The target was a bacterial SinR family protein, with this sequence: MSALLIAYDLNKPGQNYDELFEQIQKMGAWWHYLDSTWVIDTHLTVEDVSNRLRAVIDESDRLLVLDVTGDKRGGWLEQDAWDWLNKHM

The starting binder was a nanobody (VHH), numbered sequentially along its chain: EVQLVESGGGVVQPGGSLRLSCAASGSTSSIRLMYWYRQAAGIERELIATIAKDGWIRYVDSVKGRFTISRDNSENTMYLQMNSLRAEDTGLYYCAALALIGSDLYDYWGQGTLVTVSS

A model of the two together, with the target as the first chain:
Amino acid sequence: MSALLIAYDLNKPGQNYDELFEQIQKMGAWWHYLDSTWVIDTHLTVEDVSNRLRAVIDESDRLLVLDVTGDKRGGWLEQDAWDWLNKHM
Amino acid sequence: EVQLVESGGGVVQPGGSLRLSCAASGSTSSIRLMYWYRQAAGIERELIATIAKDGWIRYVDSVKGRFTISRDNSENTMYLQMNSLRAEDTGLYYCAALALIGSDLYDYWGQGTLVTVSS
């Protein structure tokens, strides 16, 4: 299991991105406390996740997937957000 | 369902060229991405080139400038033109596709076509 950070810019006006969100949620336990950033706990590789999400967006969009397993973190978030990160990262 | 059949592998000298084909059949309109992977003996399978339904293309650095992915106007056949072949390009080359059927993404794989680069 790895903790993967997913960040995106969604640039097609009027497009419904529910399919993107649904695909992320299917990949494992998920964290979504920022508008354009998720963290997932998954057996999938960075490559697998990147390809699967590319399949449901288009060339106007931008996508980054990083393995953040065990990494240090800091910020300004609600406690539930930190509790999840502490458990799954 | 999607079926993928590769062809075009063979034996070639270093510096030579080969063109691989991947014929897709079945629910081909559902395909969102197609890929070429390769696998040398004793090594994990490596993604080398991707083409998206919208025309987006990506290569890994080791093949960039030497290999070209493309597809025909019907979008049922994908090609890999391999130029300036090297011994390290030897391996089993797989076609793969990622298809969205309903709300689920499915992976499909061909059986592979062997490329041998040797003097």

Every structure and outcome described here was computed, and none rests on a binding measurement.

The first design combined D54→H in the binder's CDR2 with D104→L in its CDR3. I'd call this pair a heavy loser for predicted binding. In the parent sequence, D54 formed a salt bridge with target R54 and a hydrogen bond to the backbone of target E59, while D104 formed a salt bridge with target K26. The mutant could not be placed reliably on the target. Losing both acids was a plausible cause, though their effects could not be separated.

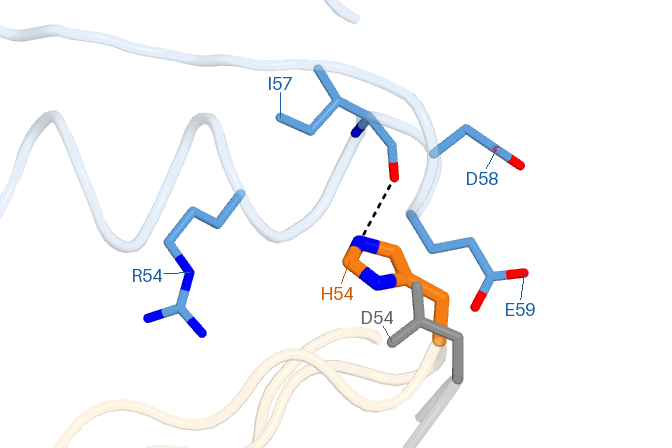
D54→H beside target R54, I57, D58 and E59, with the old side chain in gray, the new one in orange and target residues in blue. In every panel, a dashed line is a polar contact in that particular model; the text goes by what most predictions agree on, which may be fewer bonds.

Next came D54→K alone: by prediction, a poorer binder than the parent sequence. Lysine hardly reached target D58 and E59, and it kept neither the salt bridge nor the hydrogen bond. The aspartate had sat near the like charge of target E59, but its pairing with target R54 apparently outweighed that cost.

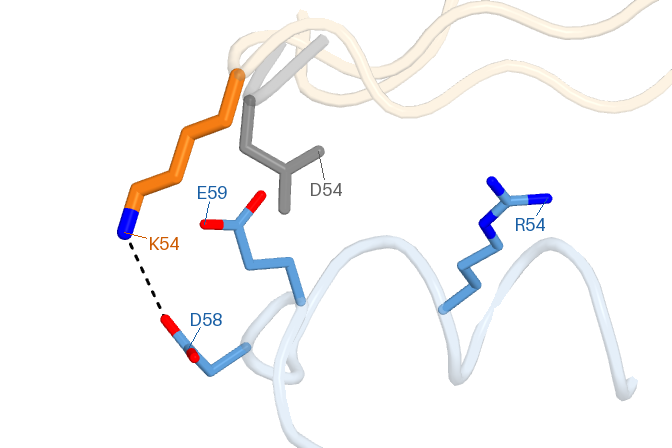
D54→K with target R54, D58 and E59.

Had L98→S in CDR3 been adopted, the predicted hold on the target would have been far weaker. The leucine lay against target R52 and A55, whereas the serine mutant had no dependable binding geometry. A small polar side chain probably could not cover the alanine methyl group and the aliphatic stem of the arginine.

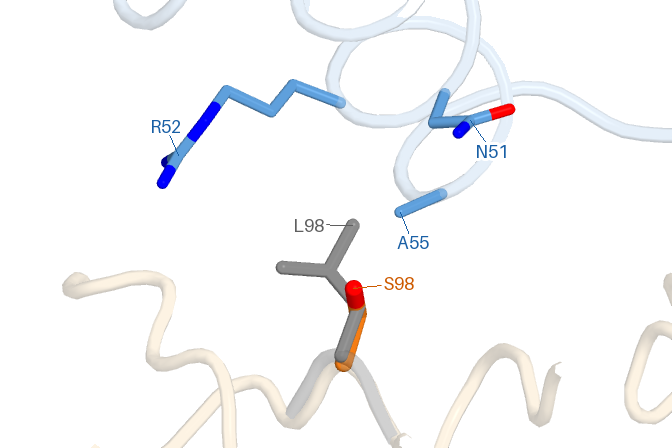
L98→S overlaid on the parent's pose, with target N51, R52 and A55.

The next design changed adjacent CDR1 residues, R32→W and L33→I. I'd call it a loser by a wide margin for predicted binding. Binder R32 had rested on target A55 and hydrogen-bonded to its backbone, and binder L33 had fitted against target N51, R54 and A55. No trustworthy complex emerged for the mutant. Tryptophan lacks arginine's flexible reach and isoleucine branches closer to the backbone than leucine, so either could have spoiled the fit.

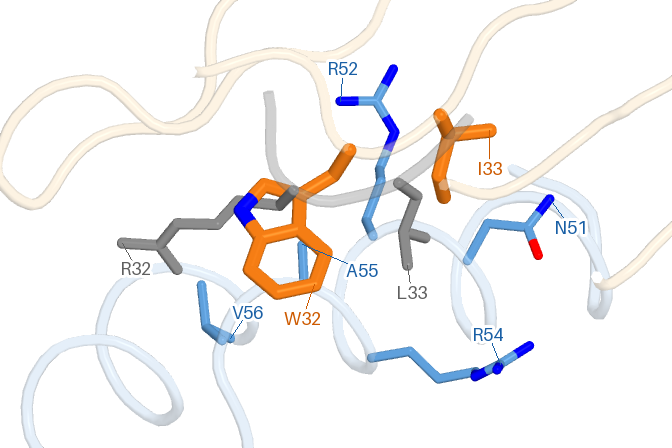
R32→W and L33→I with target N51, R52, R54, A55 and V56.

D107→N in the binder's CDR3: likely a far poorer binder than the parent sequence, as computed. The aspartate formed a salt bridge with target R52, and with asparagine the binder's placement became uncertain. Because these side chains are nearly the same size and shape, the result pointed to the negative charge as the important feature.

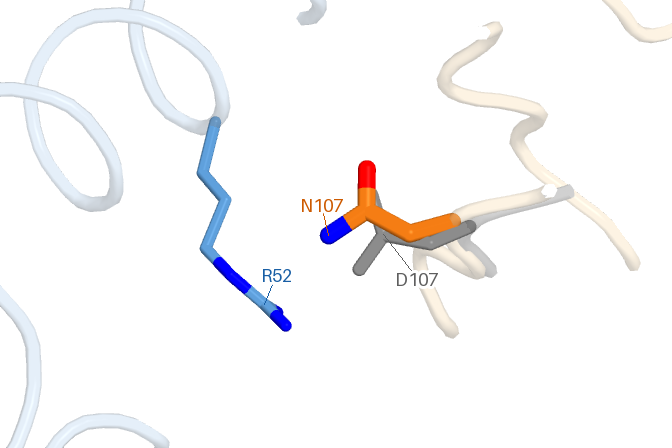
D107→N with target R52.

Had D104→E been adopted, the target would have been held about as tightly, according to the prediction. Both acids formed a salt bridge with target K26, whose flexible side chain presumably accommodated the extra methylene group. The starting design remained the parent sequence.

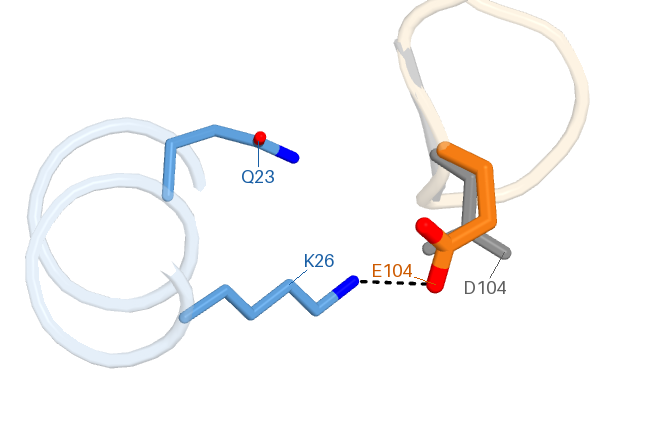
D104→E with target Q23 and K26.

I'd call A52→K in CDR2, made together with L100→I in CDR3, a loser for predicted binding. Binder A52 had only grazed target R54, while the lysine hydrogen-bonded to the backbone of target R54 and I57. Binder L100 had skimmed target E19, Q23 and V56, while the isoleucine settled against E19. Elsewhere, binder R32 gained a salt bridge with target E19, and target N51 gained a hydrogen bond from binder Y37 and packing from binder L98.

However, binder D54 lost its salt bridge with target R54 and its hydrogen bond to the target E59 backbone. That loss may have outweighed all the gains, although neither mutation could be blamed individually.

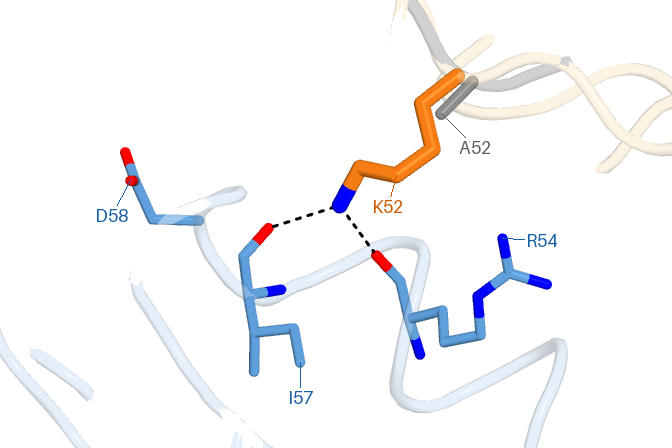
A52→K with target R54, I57 and D58.

Y35→H in the binder's CDR1, with D104→E in CDR3: by prediction, a better binder than the parent sequence. Histidine lay against target N51 as tyrosine had, the glutamate kept the salt bridge with target K26, and binder L98 gained contact with target N51. Since D104→E alone had been neutral, Y35→H was the likelier source of the gain, by itself or in concert with the glutamate. Its smaller ring may have let the target helix sit closer. Both mutations were carried forward in the new parent sequence.

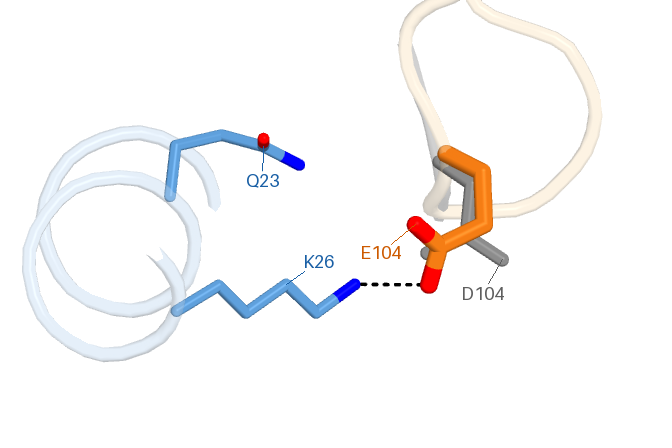
D104→E, from the design also carrying Y35→H, with target Q23 and K26.

Had L100→R in CDR3 been adopted, the expected hold on the target would have been much weaker. In the new parent sequence, L100 rested against target E19. Arginine might have seemed a natural partner for that acid, yet the mutant had no convincing bound arrangement. The contacts did not explain why, but a nearby opposite charge was evidently not enough.

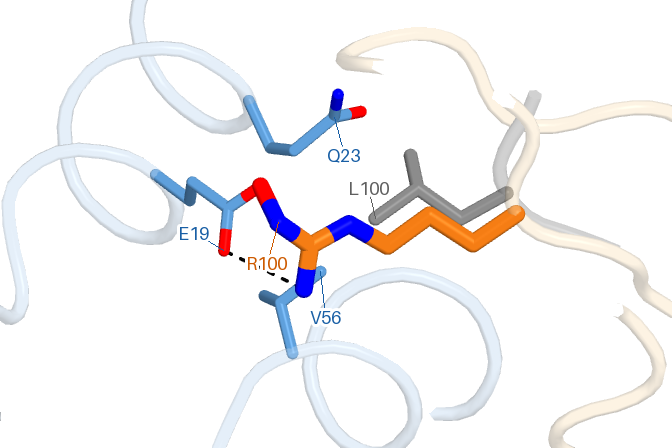
L100→R with target E19, Q23 and V56.

I'd call L105→I in CDR3 a loser for modelled binding. Both side chains lay against target Q23 and R52, so the contacts alone did not account for the difference. Isoleucine has the same volume as leucine but branches earlier, which may have suited this surface or the loop less well.

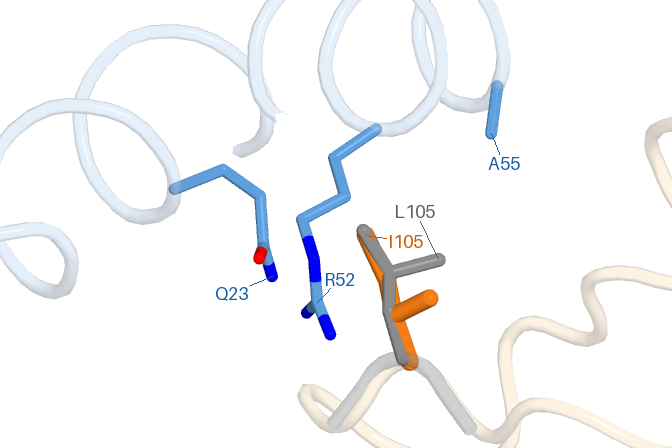
L105→I with target Q23, R52 and A55.

L100→R with S103→K in the binder's CDR3: a far poorer predicted binder than the parent sequence. Binder L100 had contacted target E19. Binder S103 had hydrogen-bonded through its backbone to target Q23 and K26, and through its side chain to K26. The mutant's position on the target was unresolved. A lysine near target K26 could have been repelled, but L100→R had already done comparable harm alone, so little could be concluded about S103→K.

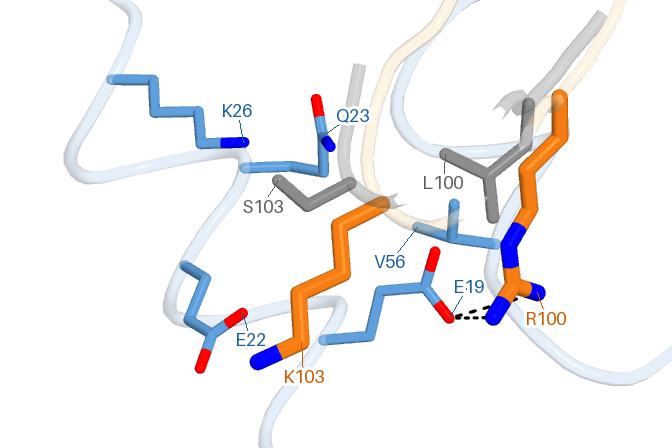
L100→R and S103→K with target E19, E22, Q23, K26 and V56.

With W56→E adopted in CDR2, the target was predicted to be held more tightly. Tryptophan had simply leaned on target R54, whereas glutamate formed a salt bridge with it and also lay against target E59. Farther away, the backbone of binder L105 gained a hydrogen bond to target R52. Target R54 now paired with both D54 and E56 of the binder, and this charge pairing appeared to be worth more than aromatic packing, even with target E59 close by. This design became the parent sequence.

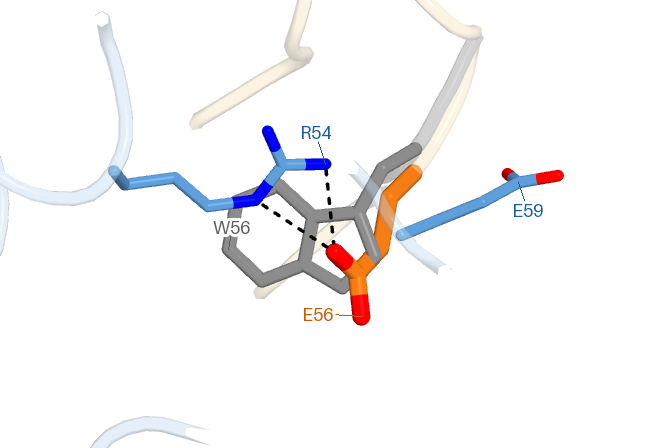
W56→E with target R54 and E59.

I'd call L105→A in CDR3 a heavy loser for predicted binding. Alanine still touched target R52, but the packing against target Q23 and the backbone hydrogen bond to R52 were gone. A new hydrogen bond from binder Y37 to target E47 and added packing of binder E56 against target R54 did not compensate. The position seemed to need a side chain long enough to span target Q23 and R52.

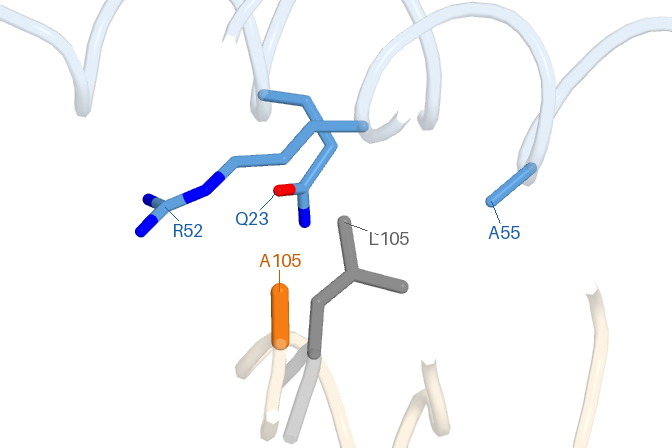
L105→A with target Q23, R52 and A55.

A52→D with the reversion E56→W, both in the binder's CDR2: as modelled, a much poorer binder than the parent sequence. Unlike the alanine, D52 pressed against target R54 and formed a salt bridge with it. Meanwhile, W56 gave up the glutamate's salt bridge and only brushed target R54, E59 and R62. Binder L100 gained contact with target V56, but binder L98 came away from target N51 and A55, and binder L105 lost its backbone hydrogen bond to target R52. Relocating the acid thus preserved a charge pair while the two mutations together apparently disturbed the seating of CDR3.

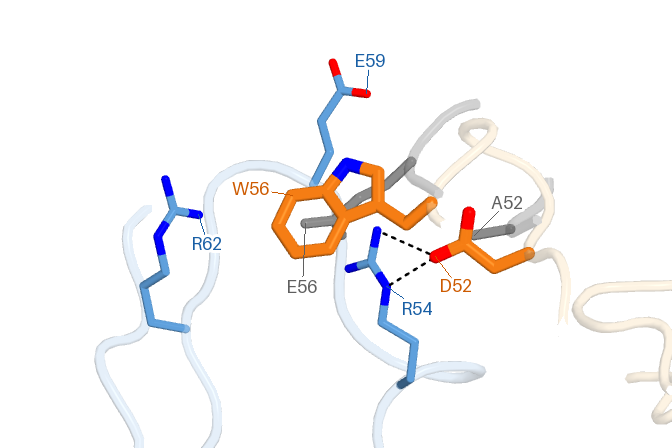
A52→D and E56→W with target R54, E59 and R62.

Had L105→E in CDR3 been adopted, the computed grip on the target would have been far weaker. The leucine had spanned target Q23 and R52, and the glutamate mutant yielded no reliable complex. Target R52 already had an acidic partner in binder D107, so another acid probably offered little in exchange for the lost nonpolar packing.

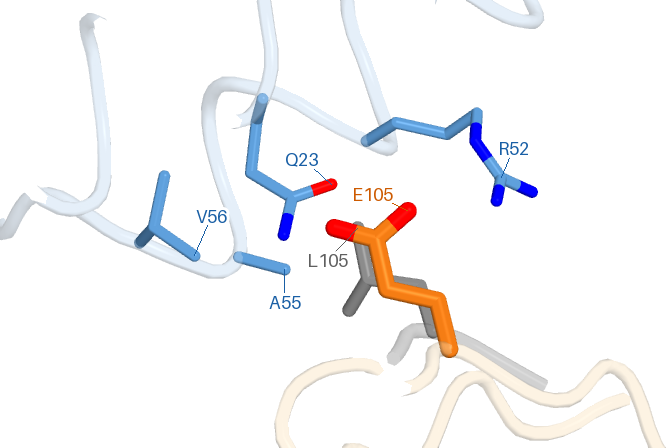
L105→E overlaid on the parent's pose, with target Q23, R52, A55 and V56.

I'd call R32→F in CDR1 a loser for predicted binding, and by a large margin. The arginine had both covered target A55 and hydrogen-bonded to its backbone, while the mutant could not be positioned with any certainty. Phenylalanine offers packing surface but no side-chain hydrogen-bond donor, which suggested that arginine's long reach and polar tip mattered.

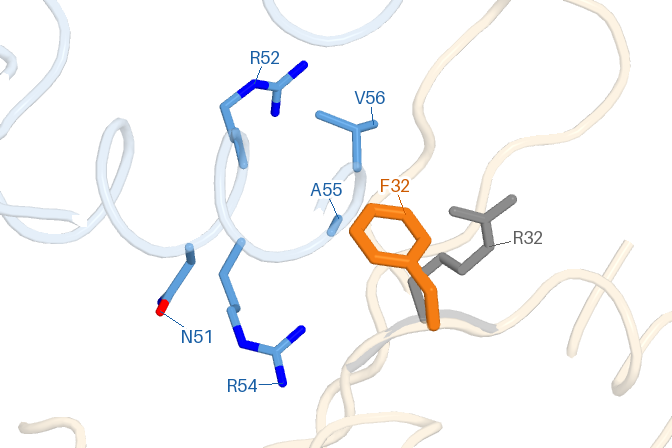
R32→F overlaid on the parent's pose, with target N51, R52, R54, A55 and V56.

L33→Q in the binder's CDR1, with E56→Y in CDR2: expected to be a far poorer binder than the parent sequence. Glutamine stayed against target N51 and hydrogen-bonded to its backbone, but lacked leucine's contacts with target R54 and A55. Tyrosine scarcely reached target R54 and could not replace the salt bridge. Binder D54 also lost its packing against target E59, binder L98 its contact with target A55, and binder L105 its backbone hydrogen bond to target R52. Either mutation, or both, could have caused this loosening.

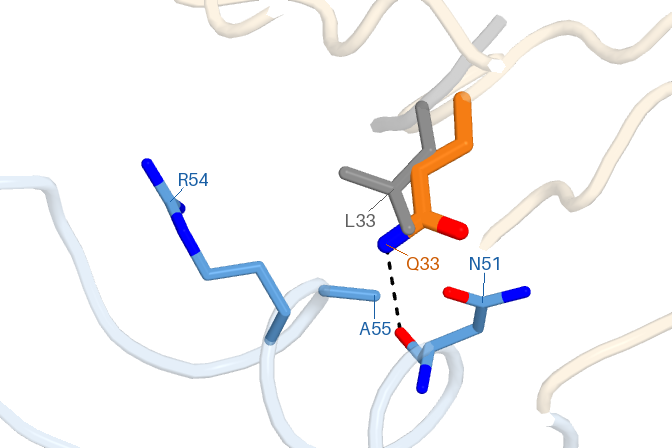
L33→Q with target N51, R54 and A55.

The best design overall carried Y35→H, W56→E and D104→E. It was predicted to bind far better than the starting nanobody, and its interface was modelled with confidence. Its sequence was: EVQLVESGGGVVQPGGSLRLSCAASGSTSSIRLMHWYRQAAGIERELIATIAKDGEIRYVDSVKGRFTISRDNSENTMYLQMNSLRAEDTGLYYCAALALIGSELYDYWGQGTLVTVSS

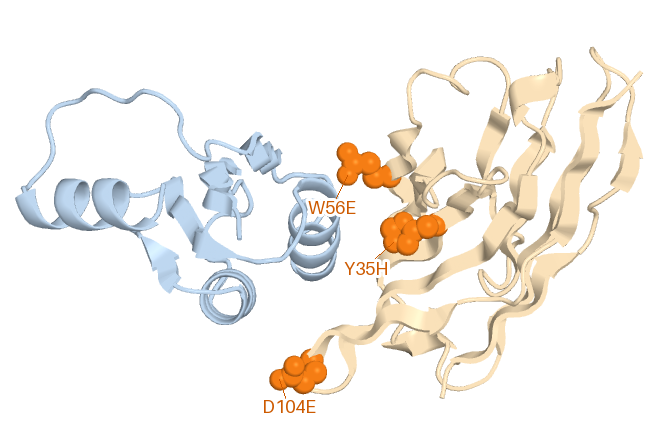
The whole final complex, with the target in pale blue, the binder in pale orange and the side chains that differ from the start as orange spheres.

Taken together, the predictions favored a binder that met the target's basic residues with acids: D54 and E56 for target R54, D107 for target R52, and either aspartate or glutamate at 104 for target K26. They favored leucines at binder positions 33, 98 and 105 to cover the helical surface formed by target Q23, N51, R52, R54 and A55. They also favored arginine at binder position 32, reaching the backbone of target A55, and probably histidine over tyrosine at 35. The backbone of binder S103 bonded to target Q23 and K26, and binder framework residue L47 lay against target E47, though no design isolated the side-chain preference of either.

The predictions argued against removing or reversing those acidic charges, shortening L98 to serine, replacing L105 with a smaller, β-branched or charged residue, and placing an aromatic ring at binder position 32 or arginine at 100. Designs that gained new contacts while losing established ones around D54, L98 or L105 were also predicted to bind more weakly.